We begin with an antibody Fv that sits against DNA topoisomerase IV from Flavobacteriales, its heavy and light chains meeting around a short target helix. Every structure and binding effect we discuss is computed, and none has been measured.

Here is the target: MKLTFTLLTLLMLSYCYAQDKNCSYFRTGTFSYADKDMPYRIVRDEGIQVETNTDTGDELHTSVEWKSDCEYILTYIKIKYPKRDMNYLLGTKIFVKILETNGNRMKIHVKSNVLDNEYEFIKVDNTFTE

And here is the starting design: VH: QVQLQESGPGLVKPSETLSLTCTVSGFDKDDYNDHWVRQAPGKGLEWLGVINSNGYTSYNTPFTSRLTISVDTSKNQFSLKLSSVTAADTAVYYCARSEVFTFYHWGQGTLVTVSS VL: EIVLTQSPDFQSVTPKEKVTITCRASQSRIFGHHWYQQKPDQSPKLLIKHTKQLISGIPSRFSGSGSGTDFTLTINSLEAEDAATYYCQQINYSEHTFGQGTKLEIK

Computed backbone of the complex, before any changes:
Amino acid sequence: MKLTFTLLTLLMLSYCYAQDKNCSYFRTGTFSYADKDMPYRIVRDEGIQVETNTDTGDELHTSVEWKSDCEYILTYIKIKYPKRDMNYLLGTKIFVKILETNGNRMKIHVKSNVLDNEYEFIKVDNTFTE
Amino acid sequence: QVQLQESGPGLVKPSETLSLTCTVSGFDKDDYNDHWVRQAPGKGLEWLGVINSNGYTSYNTPFTSRLTISVDTSKNQFSLKLSSVTAADTAVYYCARSEVFTFYHWGQGTLVTVSS
Amino acid sequence: EIVLTQSPDFQSVTPKEKVTITCRASQSRIFGHHWYQQKPDQSPKLLIKHTKQLISGIPSRFSGSGSGTDFTLTINSLEAEDAATYYCQQINYSEHTFGQGTKLEIK
């Protein structure tokens, strides 16, 4: 009888630790989609994100506003080198929630008037591409 | 809930400007994309262009020189102007509102005939 | 430029039969793939979003599948009211492309 209380307490503590997300690790850096058919490179600093289509060279620039540890808003502010007219994206807000983190991987939910989907990203360390 | 209705003249002379208005009613979100799509008699759907809730537009490439889409948020309306029309512009014109690129809401369509 | 090619262009079908319509995209980089039904003298109606998600109110005899460049709409037991033209749509940042359509008629 008394042994069961101690074991349950330890399991509850272990369970709590296993549920923590490490969203701060993904706040800035360079990212790629885990899906290899998505040829985009994403560079985010504290205030700006640039998503580059590596096949075409198009750049989508967004402002970044963090609402909580794991939630941020992107707003399209500039498009560079477009191959097709994407001007309608300007001013669109994208609400992002980090759902899961595991090492250098994150799973996010993206919602806007143009997207509502989940994506997995890989944070990469190599930023030298001059 | 969201309803769209096209309005405008059904007959336009060649070389003139085709002008249509779409009135949107029902529950609206602050962040939306409004589109014009047309369908020539016996043909498929052809996307013309889009205007977002901030007034930014994008046009299908063949129409960039002739097409203007505008919005009047005080009237919940957006409009199409297609200049220098020919018989090839005869079509049913639809307005539509998208949520996440999905065209949930379509107007009933209005036939515009380009004829002398 | 993304092109969507549907097959067949036209099919004459018998009620209760299974019907399959295909849609091939010229490129695999898409953010969404949808299916629309258009009955004569009506505006298009959304059937399926995101490849396989059936819209509320659409009968369960409709289903969608596919990935990459190849997508399929299936009607498992055709009803007479399903006589219509069906359009696929592919979405990315810059392209709002419809397929050319597949017309189904009842024998």

Numbering runs sequentially along each chain, without an antibody numbering scheme. Binder residues are labelled heavy or light, and all others belong to the target.

Look first at target Y88, on that helix. Heavy N33, V50, Y56, S58 and F101 gather around it with light H96, while heavy N52 and S58 hydrogen-bond to its backbone. Next door, light Y93 lies among largely hydrophobic target side chains. Farther out, heavy CDR3 follows the target from N113 to D116, and light E95 forms a salt bridge with target R84. This design is our first running best.

## Variant 1

We start with heavy V100->Q/heavy T102->G/light S94->P. The valine rests against target V114, L115 and D116 and shares a backbone hydrogen bond with N113. The threonine has no lasting contact, and the serine touches R84 and M86.

Predicted binding is greatly reduced, and no reliable pose remains to inspect. Glycine loosens a backbone and proline restricts it, so altered loop shapes are one possible cause.

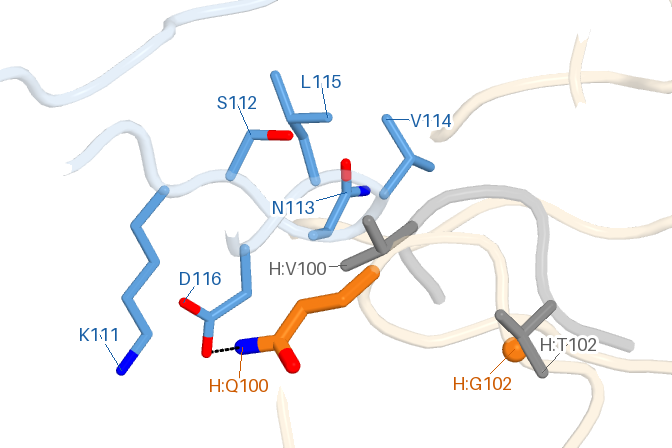
Heavy V100->Q/T102->G beside target K111 through D116, with old side chains gray, new ones orange and target residues blue. Throughout, dashed lines are the polar contacts of just the one model drawn; the text counts only contacts that most of the models share.

## Variant 2

Next comes heavy N33->F/Y56->R. Both original residues touch target Y88, and the tyrosine also reaches N87 and L90.

Here predicted affinity decreases sharply, and the binder's placement becomes uncertain. Phenylalanine might crowd Y88, or charged arginine might be a poor replacement for a ring lying against leucine.

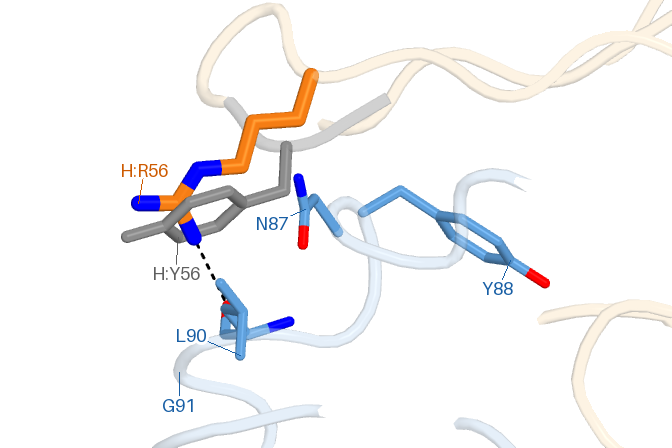
Heavy Y56->R with target N87, Y88, L90 and G91.

## Variant 3

Now take heavy S58->H/light F31->E/light H50->Y. The serine hydrogen-bonds to target D85 and the backbone of N87 and Y88. The phenylalanine lies against M38, Y40 and L115, while the histidine grazes D116.

Predicted binding is much reduced, with no dependable contacts to read. Plausibly, histidine cannot fit where the small serine sits, and glutamate puts charge against a greasy patch.

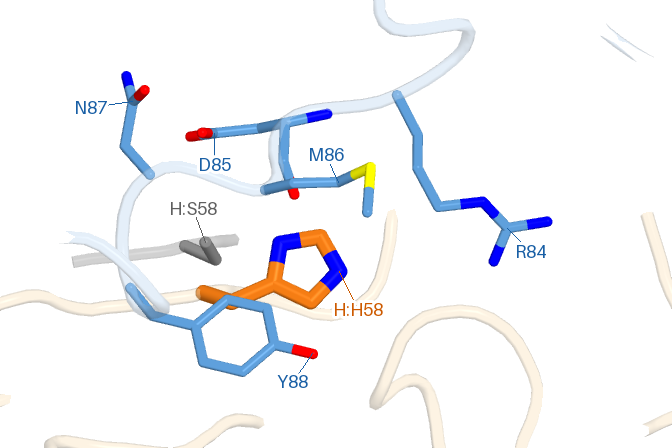
Heavy S58->H alongside target R84 through Y88.

## Variant 4

Consider heavy D31->H/heavy N52->L/light Y93->W. The aspartate hydrogen-bonds to target N113, and the asparagine to the backbone of Y88 and L90. The tyrosine nestles among Y40, L60, M86 and L89 and hydrogen-bonds to E51.

The result is a large decrease in predicted affinity, without a trustworthy pose. Leucine's side chain cannot hydrogen-bond, and tryptophan adds bulk while dropping the hydroxyl. Either could matter.

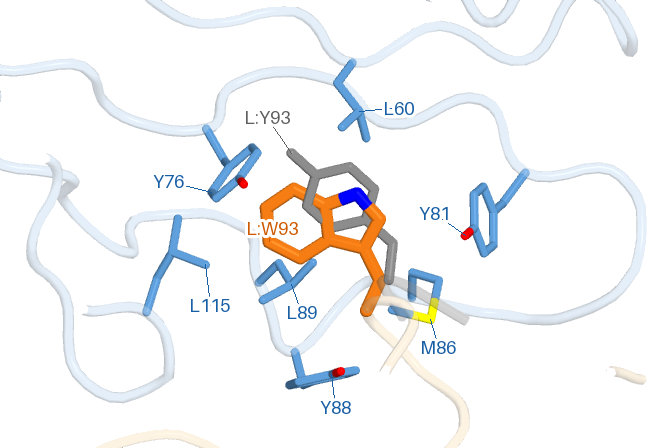
Light Y93->W among target L60, Y76, M86, Y88 and L89.

## Variant 5

What about heavy N52->M/light Y93->V/light H96->W? The asparagine holds the target backbone at Y88 and L90, the tyrosine spans E51 and the patch around L89, and the histidine leans on Y88.

Predicted binding is strongly reduced, and the complex is poorly defined. All three substitutions disturb partners of Y88, a likely source of trouble, though we cannot separate their effects.

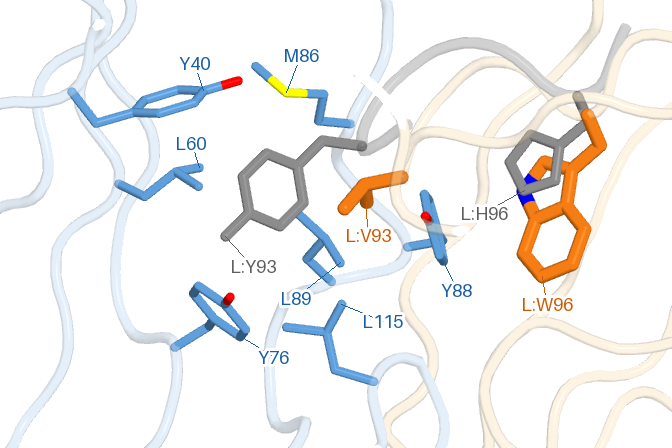
Light Y93->V/H96->W, overlaid on the earlier design's pose, with target L60, M86, Y88 and L89.

## Variant 6

We turn to heavy Y32->W/Y56->K/S58->I. Heavy Y32 only brushes target N113. Heavy Y56 covers target N87, Y88 and L90, and the serine hydrogen-bonds to D85 and the helix backbone.

Predicted affinity decreases steeply. With no convincing pose we can only infer why, but branched isoleucine has no hydroxyl for those hydrogen bonds, and lysine lacks tyrosine's flat face.

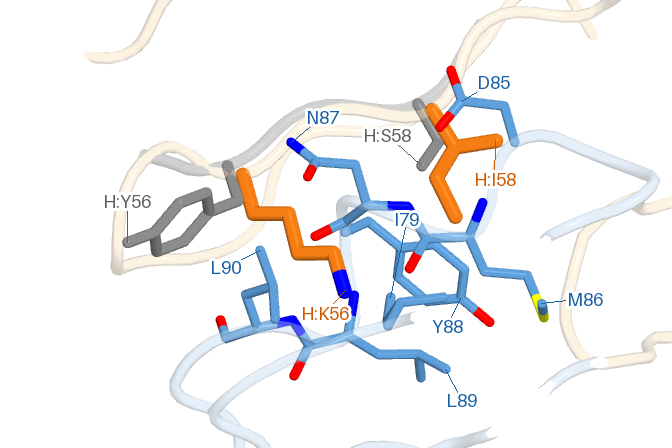
Heavy Y56->K/S58->I, placed on the earlier design's pose, near target D85 through L90.

## Variant 7

The substitutions here are heavy D31->N/N52->T. The original aspartate hydrogen-bonds to target N113, and the original asparagine to the backbone of Y88 and L90.

Mild as they look, predicted binding is greatly reduced, and the binder cannot be placed reliably. Threonine is polar, but it may be too short to bridge the backbone groups that asparagine reaches.

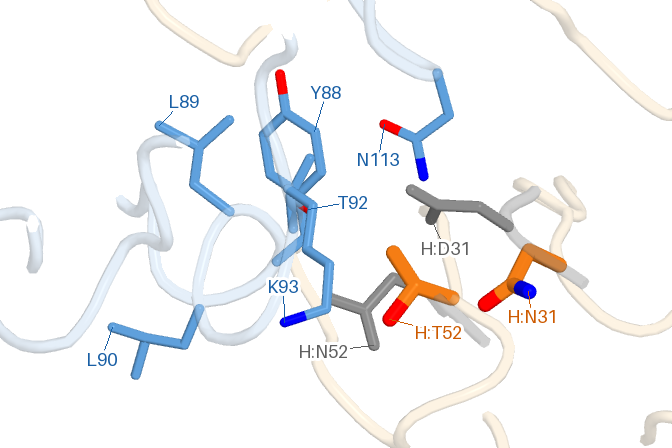
Heavy D31->N/N52->T, overlaid on the earlier design's pose, with target Y88, L90, T92 and N113.

## Variant 8

Now we have heavy Y56->S/heavy Y59->V/light H96->F. Heavy Y56 touches target N87, Y88 and L90, heavy Y59 hydrogen-bonds through its backbone to target D85, and the histidine meets Y88.

Again predicted affinity decreases substantially, leaving the contacts unresolved. Valine could keep a backbone bond, so lost or altered ring packing around the helix seems the likelier cause.

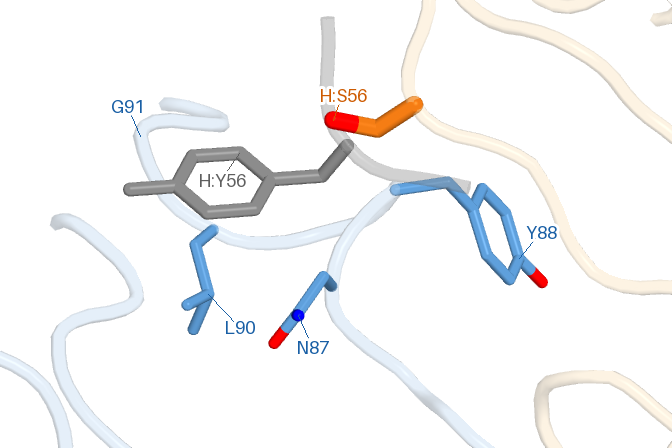
Heavy Y56->S next to target N87, Y88, L90 and G91.

## Variant 9

This variant is light R29->L/F31->S/Y93->F. The arginine touches target P39 and forms a salt bridge with D55. The phenylalanine covers M38, Y40 and L115, and the tyrosine contacts Y40, E51, L60, M86, Y88 and L89.

Predicted binding is reduced, though less severely, and we have a pose to examine. Light L29 and S31 make no consistent contact. Light F93 keeps the backbone bond to target Y88 and the packing on L89, but loses its other contacts, including the hydroxyl's bond to E51. Together, those losses probably explain the decline.

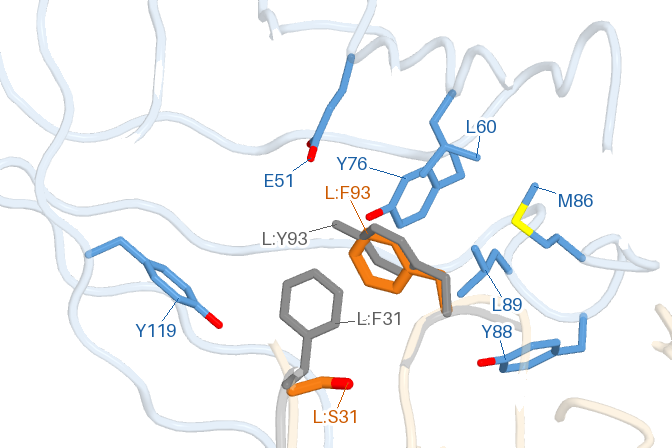
Light F31->S/Y93->F with target E51, L60, M86, Y88, L89 and Y119.

## Variant 10

Next is heavy Y56->R/light R29->V/light H33->L. The tyrosine lies over target N87, Y88 and L90, light R29 pairs with target D55 and touches P39, and the histidine has no regular target partner.

We see a large decrease in predicted affinity and no settled pose. Every variant replacing heavy Y56 has fared this way, suggesting that its ring matters, although other substitutions always come along.

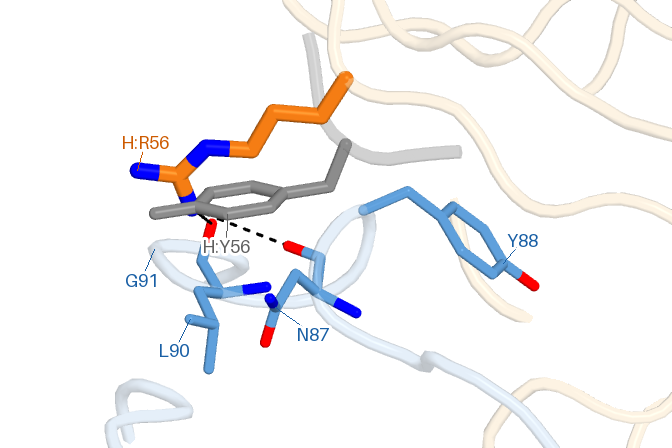
Heavy Y56->R beside target N87, Y88, L90 and G91.

## Variant 11

Take heavy N33->F/F101->L. Both original side chains press against target Y88, and heavy F101 also touches target V114.

Predicted binding is sharply reduced, and the new contacts are uncertain. This substitution at heavy 33 also appears in variant 2, which fits the idea of crowding at target Y88 without proving it.

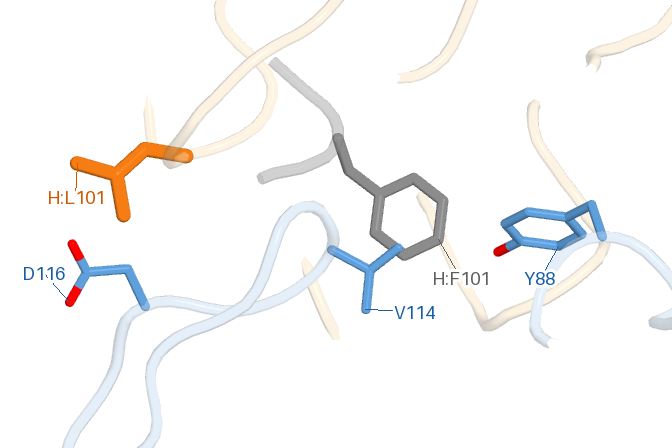
Heavy F101->L, laid onto the earlier design's pose, with target Y88, V114 and D116.

## Variant 12

Now consider heavy S53->Y/S98->N/F101->S. Neither serine contacts the target consistently, while the phenylalanine rests on Y88 and V114.

Predicted binding is improved, and all three substitutions enter the running best. Heavy S101 hydrogen-bonds to the backbone of target V114. Heavy Y53 grazes target G91 and N113, and heavy N98 also brushes N113. Elsewhere, light F31 gains target Y119, heavy Y56 and T57 lose their contacts with target N87, and heavy D31 stops packing against target N113.

A small polar side chain may suit the target loop's available backbone, but no substitution can take the credit alone.

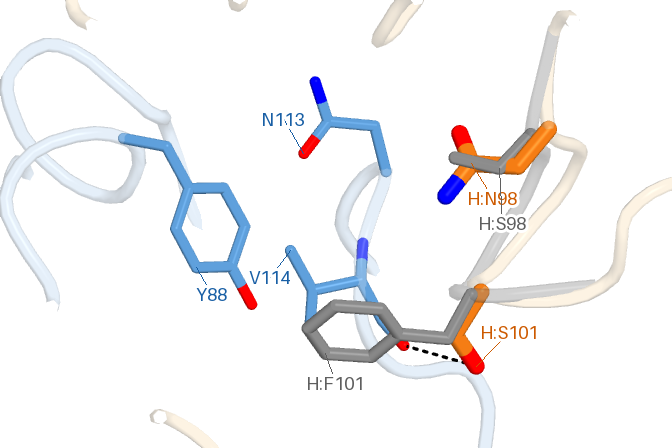
Heavy S98->N/F101->S with target Y88, N113 and V114.

## Variant 13

On that background comes heavy N52->L/light S28->K/light S94->A. The asparagine hydrogen-bonds to the target backbone at Y88 and L90. Light S28 skims target D37, and light S94 touches target R84 and M86.

Against the running best, predicted affinity decreases greatly, and no reliable pose emerges. Losing the asparagine's hydrogen bonds is a reasonable explanation, since variants with leucine, methionine or threonine there all share this outcome.

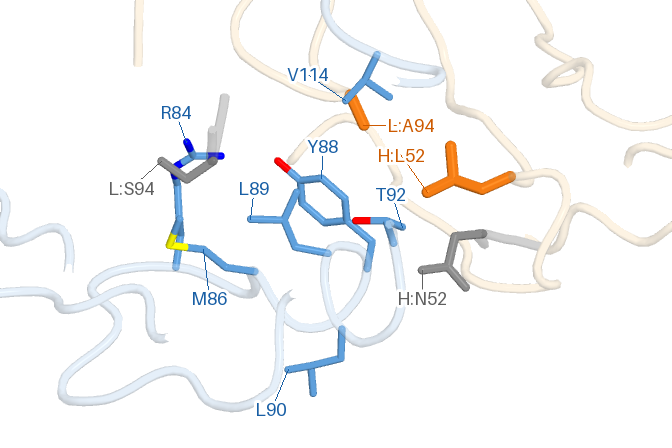
Heavy N52->L/light S94->A with target R84, M86, Y88, L90 and T92.

## Variant 14

Here we have heavy D31->K/light I30->Y. In the running best, the aspartate hydrogen-bonds through its backbone to target N113, and the isoleucine has no persistent contact.

Predicted affinity increases, so both substitutions are carried forward. Yet the lysine only grazes N113, and the tyrosine just brushes M38 and Y40. Elsewhere, heavy N52 gains packing on target T92, light Y93 reaches target V114, and light Q53 hydrogen-bonds to target N117. Heavy T57 loses a backbone bond to target Y88.

The new residues' own contacts do not explain the gain, which may reflect a small resettling of the interface.

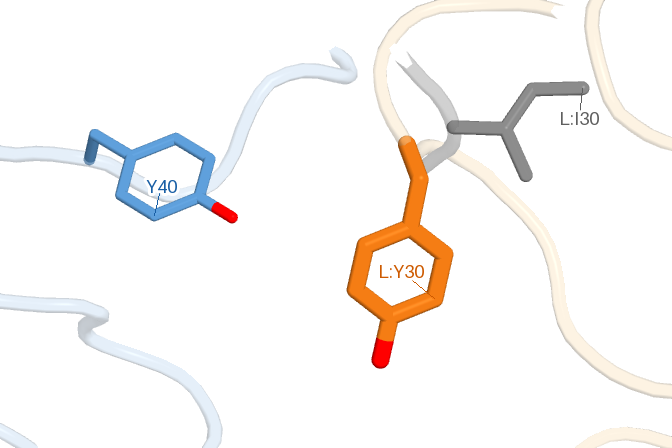
Light I30->Y beside target Y40.

## Variant 15

We move to light N92->R/S94->P. The asparagine makes glancing contact with target Y88 and V114, and the serine sits against R84 and M86.

Predicted binding is reduced, so the running best stands. The arginine forms a salt bridge with E51, and the proline touches R84, D85 and M86. Heavy N54 and Y56 gain packing on target G91 and N87 respectively, while light Y93 loses target V114.

These mostly added contacts do not account for the decline. Perhaps proline, also present in variant 1, strains the loop, or arginine competes with light Y93 for target E51.

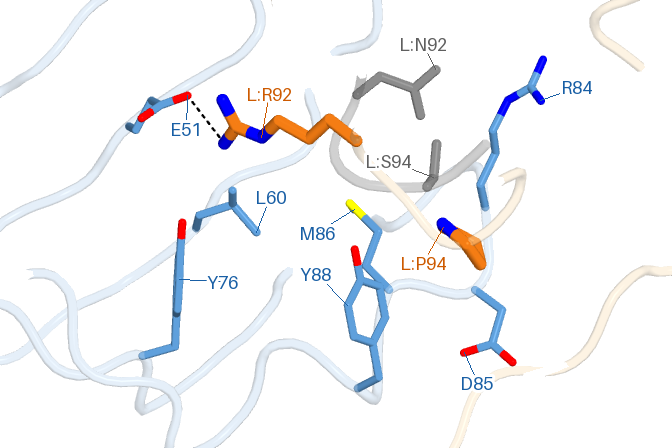
Light N92->R/S94->P with target E51, R84, D85, M86 and Y88.

## The final design and its lessons

The overall best is variant 14, carrying heavy D31->K/S53->Y/S98->N/F101->S and light I30->Y. Its predicted binding is greatly improved over the start.

Here is its sequence: VH: QVQLQESGPGLVKPSETLSLTCTVSGFDKDKYNDHWVRQAPGKGLEWLGVINYNGYTSYNTPFTSRLTISVDTSKNQFSLKLSSVTAADTAVYYCARNEVSTFYHWGQGTLVTVSS VL: EIVLTQSPDFQSVTPKEKVTITCRASQSRYFGHHWYQQKPDQSPKLLIKHTKQLISGIPSRFSGSGSGTDFTLTINSLEAEDAATYYCQQINYSEHTFGQGTKLEIK

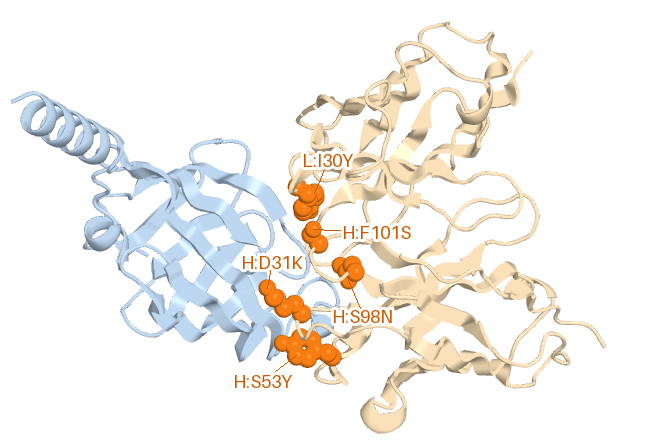
The whole final complex, with the target pale blue, the binder pale orange and side chains that differ from the start as orange spheres.

In this confidently modelled complex, heavy N98 hydrogen-bonds to the backbone of target N113. Heavy S101 here pairs backbone to backbone with target S112 and N113 and touches L115, while heavy V100 rests on target K111. Light K49 forms a salt bridge with target D116, and light H50 and Q53 engage target D116 and N117.

So what does this target want? Around target Y88, the predictions favor compact hydrogen-bonding side chains, asparagine at heavy 52 and serine at heavy 58, flanked by the rings of heavy Y56 and light H96. They favor aromatics on the hydrophobic patches: phenylalanine at light 31, and tyrosine at light 93, whose hydroxyl can also reach target E51. Near target N113 they favor small polar residues at heavy 98 and 101, while light E95 and K49 supply opposite charges for target R84 and D116.

Because the substitutions always come in groups, each preference is an inference. With that caution, the predictions favor avoiding bulk at heavy 33 and 58, proline at light 94, and any loss of the heavy 52 amide or heavy 56 ring. They favor keeping those central contacts and making changes around their edge.